# Substitutions in a minibinder designed against *Staphylococcus aureus* glycine cleavage system H protein

Target H protein: MAVPNELKYSKEHEWVKVEGNVAIIGITEYAQSELGDIVFVELPETDDEINEGDTFGSVESVKTVSELYAPISGKVVEVNEELEDSPEFVNESPYEKAWMVKVEISDESQIEALLTAEKYSEMIGE

Starting binder, 88 residues: SFAADPARRRRIGAAAADRVLRAELLARLPEQFDFVFRHLTEISLPRVIRVADRKGARDEAAFEAYVLDKYRKEARRILEILEAEARR

The predicted pose of the binder on its target:
Amino acid sequence: MAVPNELKYSKEHEWVKVEGNVAIIGITEYAQSELGDIVFVELPETDDEINEGDTFGSVESVKTVSELYAPISGKVVEVNEELEDSPEFVNESPYEKAWMVKVEISDESQIEALLTAEKYSEMIGE
Amino acid sequence: SFAADPARRRRIGAAAADRVLRAELLARLPEQFDFVFRHLTEISLPRVIRVADRKGARDEAAFEAYVLDKYRKEARRILEILEAEARR
């Protein structure tokens, strides 16, 4: 399972890429492999506020729905609208095509609390 | 109003699912009709309603058009997944 070293991770299997004051968020390769084939992705809208630990959306496979949990707090500044028509990108390209939201970071200390790639790999048994 | 009538939205969603599945699925995997119908109406529809509301589908015609579009795409993908599983 790929666990890119430059990213940070939540215990709920979201990845976070920090670019300046913006966090880009998606789900990991491990998460999509456990969920199976994705058929629907529900995401927030731009200008929505999300709060660390709260749900910000959901992913649906043929057999189950999984909530998406905000790894950090902030204001949504961009949403990946391609996932509406191409939910399979979550399976095919979780770290590239299937970024989900970009969030203006409101509390930088929340980034420091996220797991490193090494710690996340240990958690998922890699 | 339409926006304040969740029972009516559920009925429109159920009718849309039936229409899409009869047009798209029945000839391919007819035994899966009830499974896909329940998936669309029980699992997907609550989220489809939330997304439709956010995108401004405020009247019945706009809502129905949005649901039909999402259901056609979703049903085709579910069918592809189920057909691939059946071949294994």

The target site was largely acidic, with Glu42, Glu60, Glu84 and other carboxylates around hydrophobic Val39 and Phe40, and it included the Ser61–Thr64 loop. The binder faced it with helix 2 and helix 3.

All structures and binding effects described here were computed, not measured. Each mutant was compared with the incumbent, the best design up to that point. Target residues are labelled as such; all others belong to the binder.

## 1. His39Phe + Leu40Arg + Ile43Val + Tyr66Phe

In helix 2, His39 touched target Glu60 and Val62, Ile43 touched target Glu60, and Leu40 had no stable partner. Tyr66, in helix 3, hydrogen-bonded to target Glu84. The mutant was predicted to bind far more strongly than the starting design and became the incumbent.

Arg40 formed a salt bridge with target Glu60 and hydrogen bonds to the target's Ser61 and Val62 backbone, while Phe39 lay along target residues Val62–Val65. Val43 only grazed the target, and Phe66 lost the hydrogen bond. A better grip on the loop plausibly helped, although no substitution was isolated.

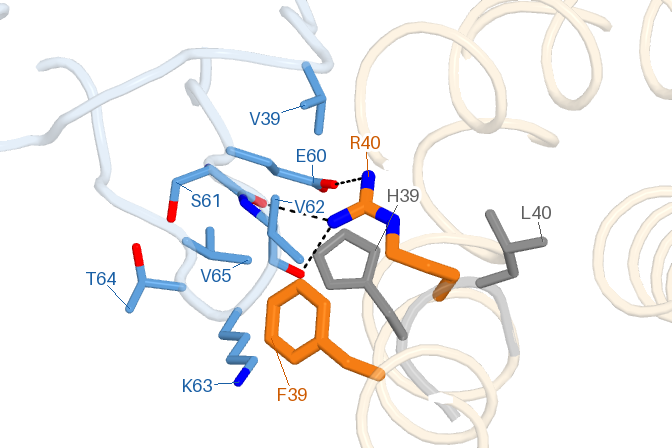
His39Phe and Leu40Arg near target Glu60–Val65, with old side chains gray, new ones orange and target residues blue. In every panel, a dashed line is a polar contact in that particular model; only those that persist from model to model count as bonds in the text.

## 2. Val43Leu + Lys73His

Val43 grazed target Val65, and Lys73 in helix 3 paired with target Asp85. Here the substitutions sharply lowered predicted binding. Leu43 found no stable partner, and His73 touched target Asp85 without a salt bridge. Mostly neutral histidine may suit this acidic spot poorly.

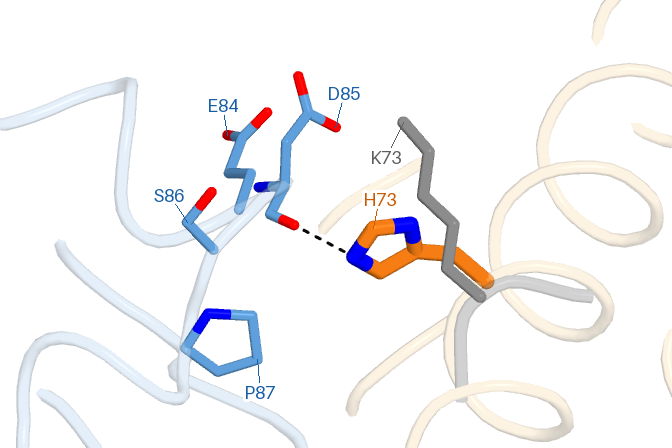
Lys73His near target Glu84 and Asp85.

## 3. Val36Trp + Ser44Val + Glu74Tyr + Arg77Phe

Val36 brushed target Val62, and Ser44 hydrogen-bonded to target Glu60, near the like-charged Glu74. Arg77 engaged target Ile38, Val39, Glu88 and Asn91. With these substitutions, binding was expected to be far poorer. No reliable pose emerged, so lost hydrogen bonds and added bulk remained only possible causes.

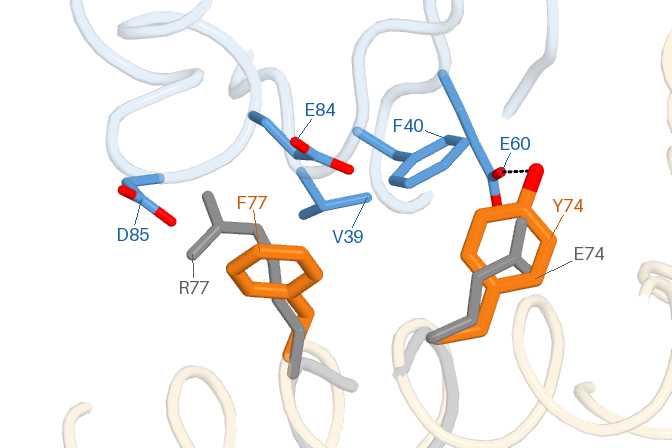
Arg77Phe and Glu74Tyr near target Val39, Phe40 and Glu60, with the old binder superposed on the new pose.

## 4. Leu26Lys + Leu82Phe

Leu26 in helix 1 made no lasting target contact, while Leu82 in helix 3 rested on target Val62. Upon Leu26Lys + Leu82Phe, the complex was predicted to form more readily, and both were carried forward. Phe82 still met target Val62, now joined by Val36, and Lys26 stayed off the interface. The larger ring may have covered that valine better, but the contacts did not clearly explain the gain.

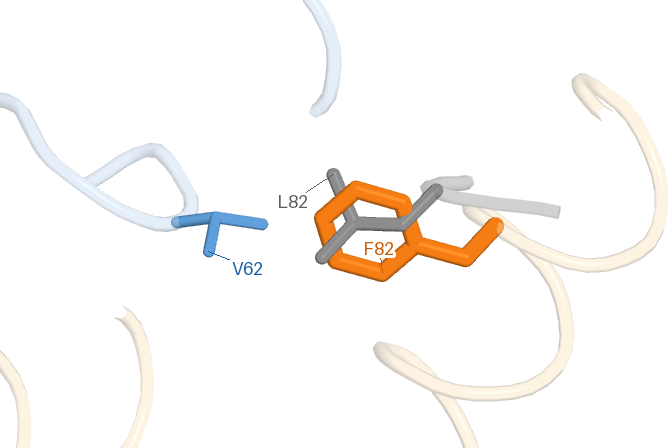
Leu82Phe beside target Val62.

## 5. Arg40Leu + Ser44Thr + Ala75Gly + Phe82Leu

Arg40 and Ser44 held target Glu60, Phe82 touched target Val62, and Ala75 had no partner. The computed outcome for target engagement was a large loss. The binder could not be placed with confidence. Leucine cannot form arginine's salt bridge, and glycine may have loosened helix 3.

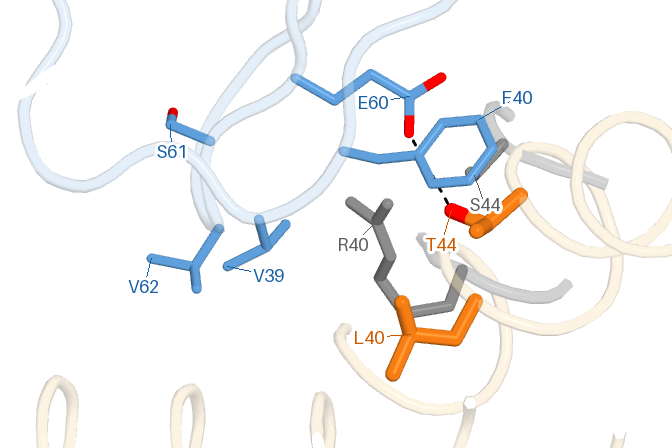
Arg40Leu and Ser44Thr near target Glu60–Val62.

## 6. Phe39Ser + Arg54Lys

Phe39 covered target Val62–Val65, and Arg54 in helix 2 contacted target Glu42 and Glu45. The mutant was predicted to bind more weakly than the incumbent. Lys54 preserved the arginine's contacts, whereas Ser39 made only a hydrogen bond to the backbone of target Val62. Lost aromatic packing was therefore the likelier cause.

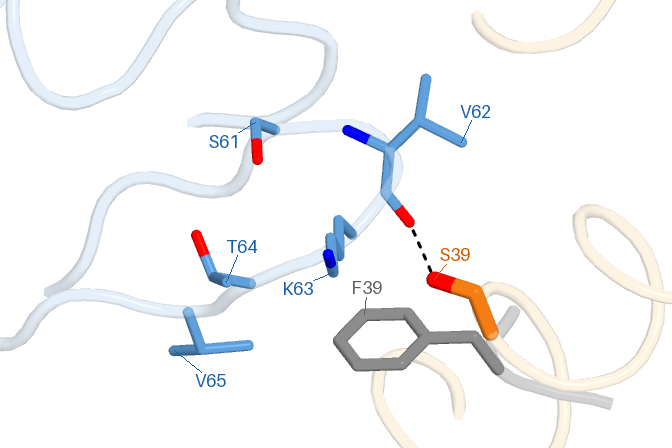
Phe39Ser beside target Ser61–Val65.

## 7. Arg40Leu + Glu42Asp + Ser44Leu + Val51Ala

Arg40 and Ser44 bonded to target Glu60, and Val51 lay against target Glu42; the binder's own Glu42 had no partner. Here modelled binding fell steeply. The pose was uncertain, but two leucines would presumably deprive target Glu60 of its polar partners at these positions.

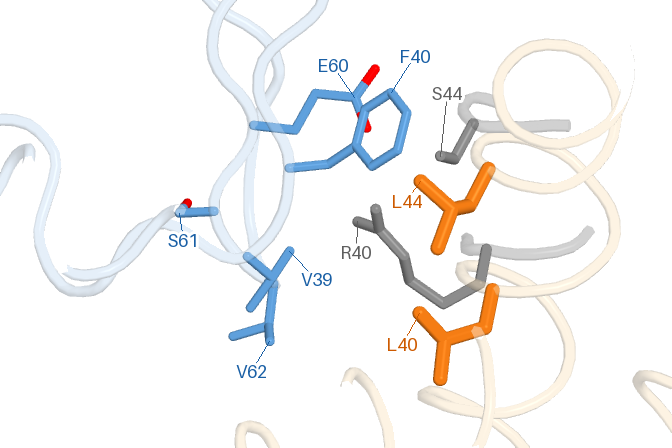
Arg40Leu and Ser44Leu near target Phe40 and Glu60.

## 8. Phe39Tyr + Arg40Lys + Lys55Tyr + Glu74Tyr

Phe39 and Arg40 gripped the target loop, Lys55 bridged target Glu81 and Glu84, and Glu74 touched target Val39. With all four replaced, binding was expected to be much poorer.

Tyr39 and Tyr74 gained hydrogen bonds, but Tyr55 lost the salt bridges. Lys40 still paired with target Glu60 yet missed the backbone of target Val62, perhaps because lysine lacks arginine's broad array of hydrogen-bond donors.

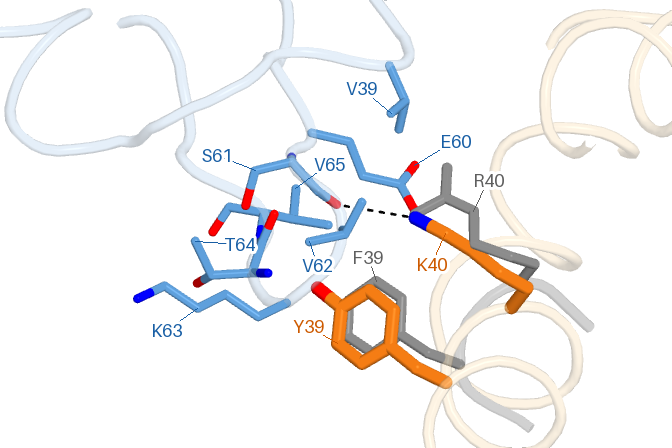
Phe39Tyr and Arg40Lys near target Glu60–Val65.

## 9. Arg40Leu + Val51Ala + Lys55Arg + Lys70Arg

Arg40 engaged target Glu60, Val51 target Glu42, Lys55 target Glu81 and Glu84, and Lys70 target Phe40. Upon substitution, the modelled complex formed far less readily. Arg55 and Arg70 added salt bridges to target Glu45 and Glu84, respectively, but Leu40 and Ala51 scarcely reached the target. The extra ion pairs apparently could not compensate.

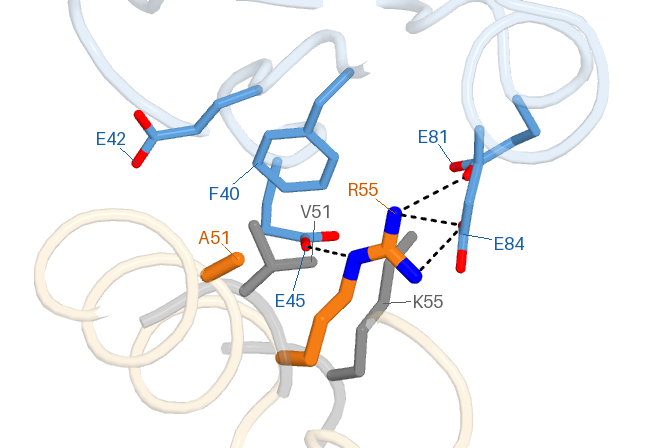
Lys55Arg and Val51Ala near target Glu42, Glu45, Glu81 and Glu84.

## 10. Lys26Leu + Phe39Arg + Arg40Leu + Val51Thr

Lys26 had no partner, Phe39 and Arg40 held the target loop, and Val51 touched target Glu42. The predicted outcome for engagement was a large loss. Arg39 took over the bonds to target Glu60, Ser61 and Val62 as Leu40 disengaged. Moving the arginine sacrificed the aromatic packing, which may explain why those bonds were insufficient.

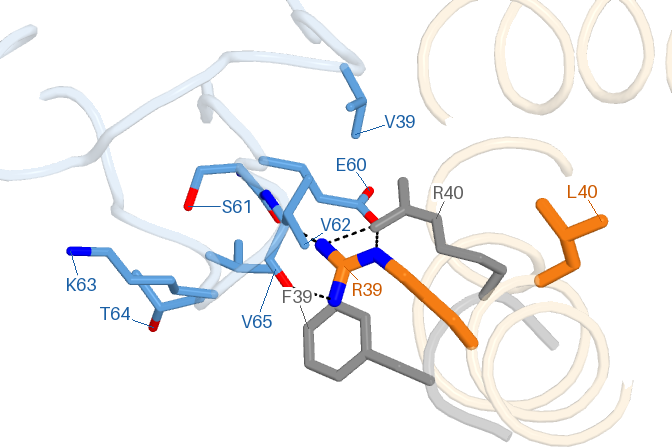
Phe39Arg and Arg40Leu near target Glu60–Val65.

## 11. Arg40Leu + Ser44Thr + Leu45Gly + Lys70Gln

Arg40 and Ser44 shared target Glu60, Lys70 lay on target Phe40, and Leu45 made no lasting target contact. This mutant was expected to bind far more weakly. It gave no dependable pose; reduced positive charge and a glycine within helix 2 could both have contributed.

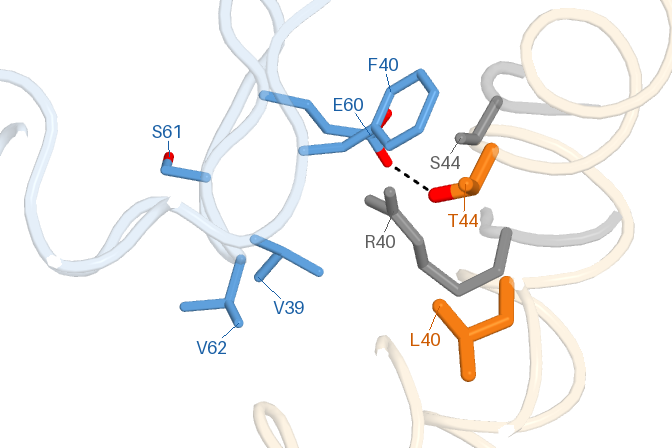
Arg40Leu and Ser44Thr near target Phe40 and Glu60.

## 12. Leu25Val + Leu29Phe

Neither Leu25 in helix 1 nor Leu29 in the following loop consistently touched the target. Here Leu25Val + Leu29Phe kept predicted binding about steady, and the incumbent was retained. Both new residues also stayed off the interface, which probably limited their effect despite contact shifts elsewhere.

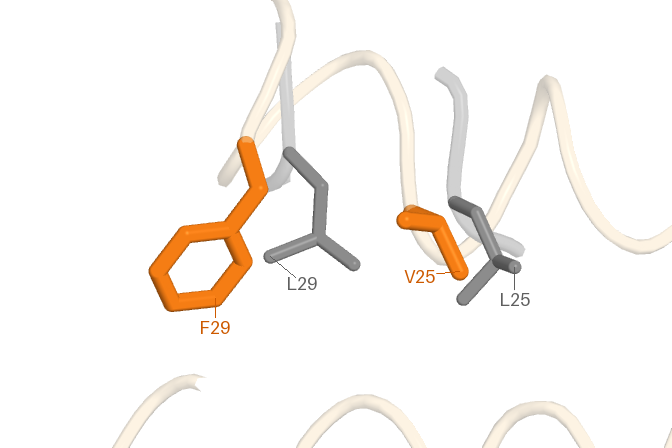
Leu25Val and Leu29Phe, with no target residue close enough to draw.

## 13. Phe39Tyr + Arg40Gln

Phe39 lay along the target loop, while Arg40 bound its backbone and target Glu60. With Phe39Tyr + Arg40Gln, binding was computed to be far poorer. Tyr39 hydrogen-bonded to the backbone of target Thr64 and Val65, but Gln40 offered only a hydrogen bond to target Glu60. A neutral amide seemed an inadequate replacement for arginine.

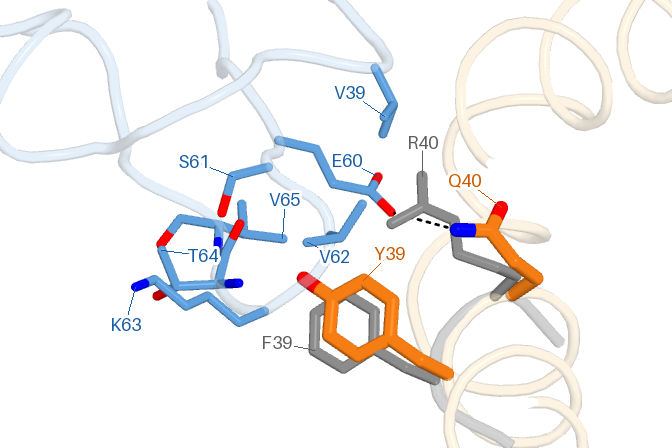
Phe39Tyr and Arg40Gln near target Glu60–Val65.

## 14. Arg40Tyr + Val48Leu

Arg40 paired with target Glu60, and Val48 in helix 2 sat against target Phe40. Upon Arg40Tyr + Val48Leu, the complex was predicted to form much less readily. Tyr40 leaned on target Val39 and Glu60 without the former polar bonds, and Leu48, though larger, hardly met target Phe40. Either change could have been costly.

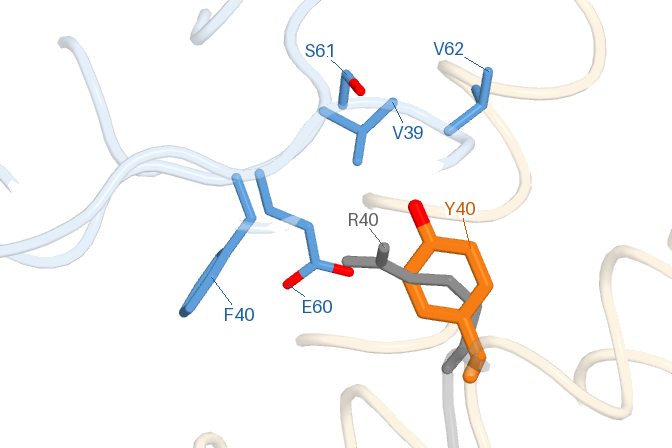
Arg40Tyr near target Val39 and Glu60.

## 15. Lys26Leu + Arg40Leu + Val43Thr + Tyr71Phe

Arg40 held target Glu60 and Val43 skimmed target Val65, whereas Lys26 and Tyr71 lacked stable target partners. The modelled outcome for engagement was a heavy loss. No trustworthy pose explained it, although it matched the earlier mutants that replaced Arg40.

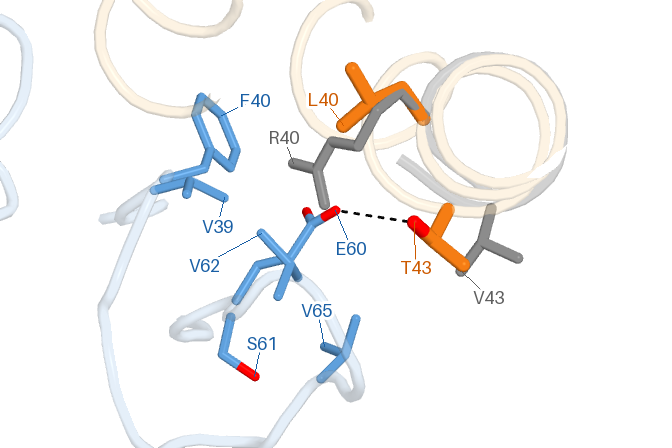
Arg40Leu and Val43Thr near target Glu60 and Val65.

## 16. Leu29Phe + Glu74Gln

Leu29 lay off the interface, and Glu74 in helix 3 touched target Val39. The mutant was predicted to bind more strongly and became the incumbent.

Gln74 rested on target Phe40, Lys70 regained a salt bridge with target Glu84, and Phe29 found no partner. Removing a negative charge facing an acidic surface was the likelier explanation, since Leu29Phe had brought no gain in mutant 12, but neither substitution was tested alone.

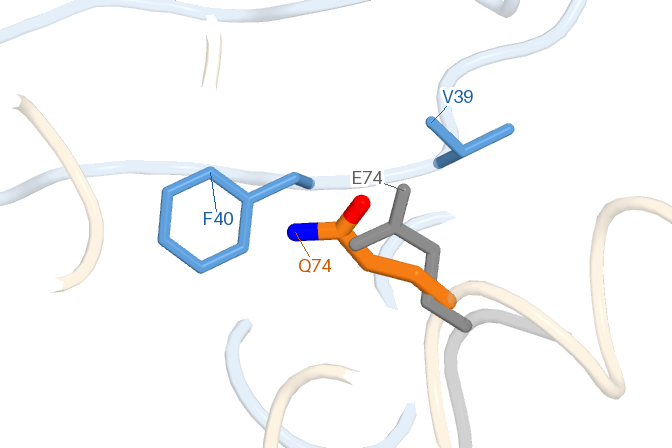
Glu74Gln beside target Val39 and Phe40.

## 17. Val36Ile + Arg40Leu

Val36 lightly touched target Val62, and Arg40 bonded to target Glu60, Ser61 and Val62. Here the pair greatly lowered predicted binding. The pose was unresolved, but because Val36Ile was conservative, loss of the arginine seemed the more probable cause.

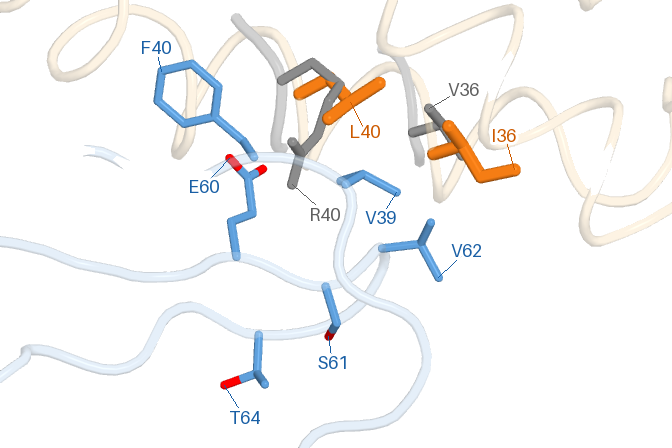
Arg40Leu and Val36Ile near target Glu60–Val62.

## The final design and the target's preferences

The best design was mutant 16, which combined His39Phe + Leu40Arg + Ile43Val + Tyr66Phe, Leu26Lys + Leu82Phe, and Leu29Phe + Glu74Gln. Its interface was confidently modelled, and its predicted binding was far better than that of the starting design.

Final binder: SFAADPARRRRIGAAAADRVLRAELKARFPEQFDFVFRFRTEVSLPRVIRVADRKGARDEAAFEAFVLDKYRKQARRILEIFEAEARR

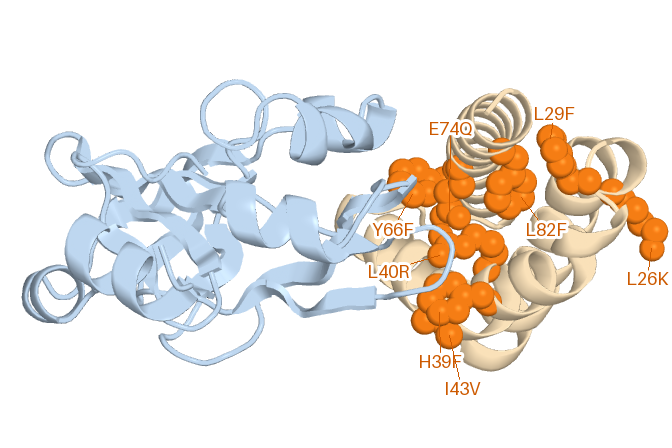
The final complex, with the target pale blue, the binder pale orange and side chains that differ from the start as orange spheres.

The predictions favored arginine at binder position 40, linking target Glu60 to the adjacent loop backbone, with phenylalanine at 39 against that loop and a small hydrogen-bonding serine at 44. Every mutant that replaced Arg40 or Ser44 fared far worse, although each also carried other substitutions.

Around this center, the favored design met the target's carboxylates with Arg47, Arg50, Arg54, Lys55, Lys70, Lys73 and Arg77. Hydrophobic Val48, Ile78 and Phe82 covered target Phe40, Val39 and Val62, respectively, and neutral glutamine appeared preferable to glutamate at 74. The predictions argued against combinations that removed interfacial positive charges, gave up the ring at 39 or put glycine into the contacting helices. Extra salt bridges elsewhere did not offset a weakened hold on the target loop.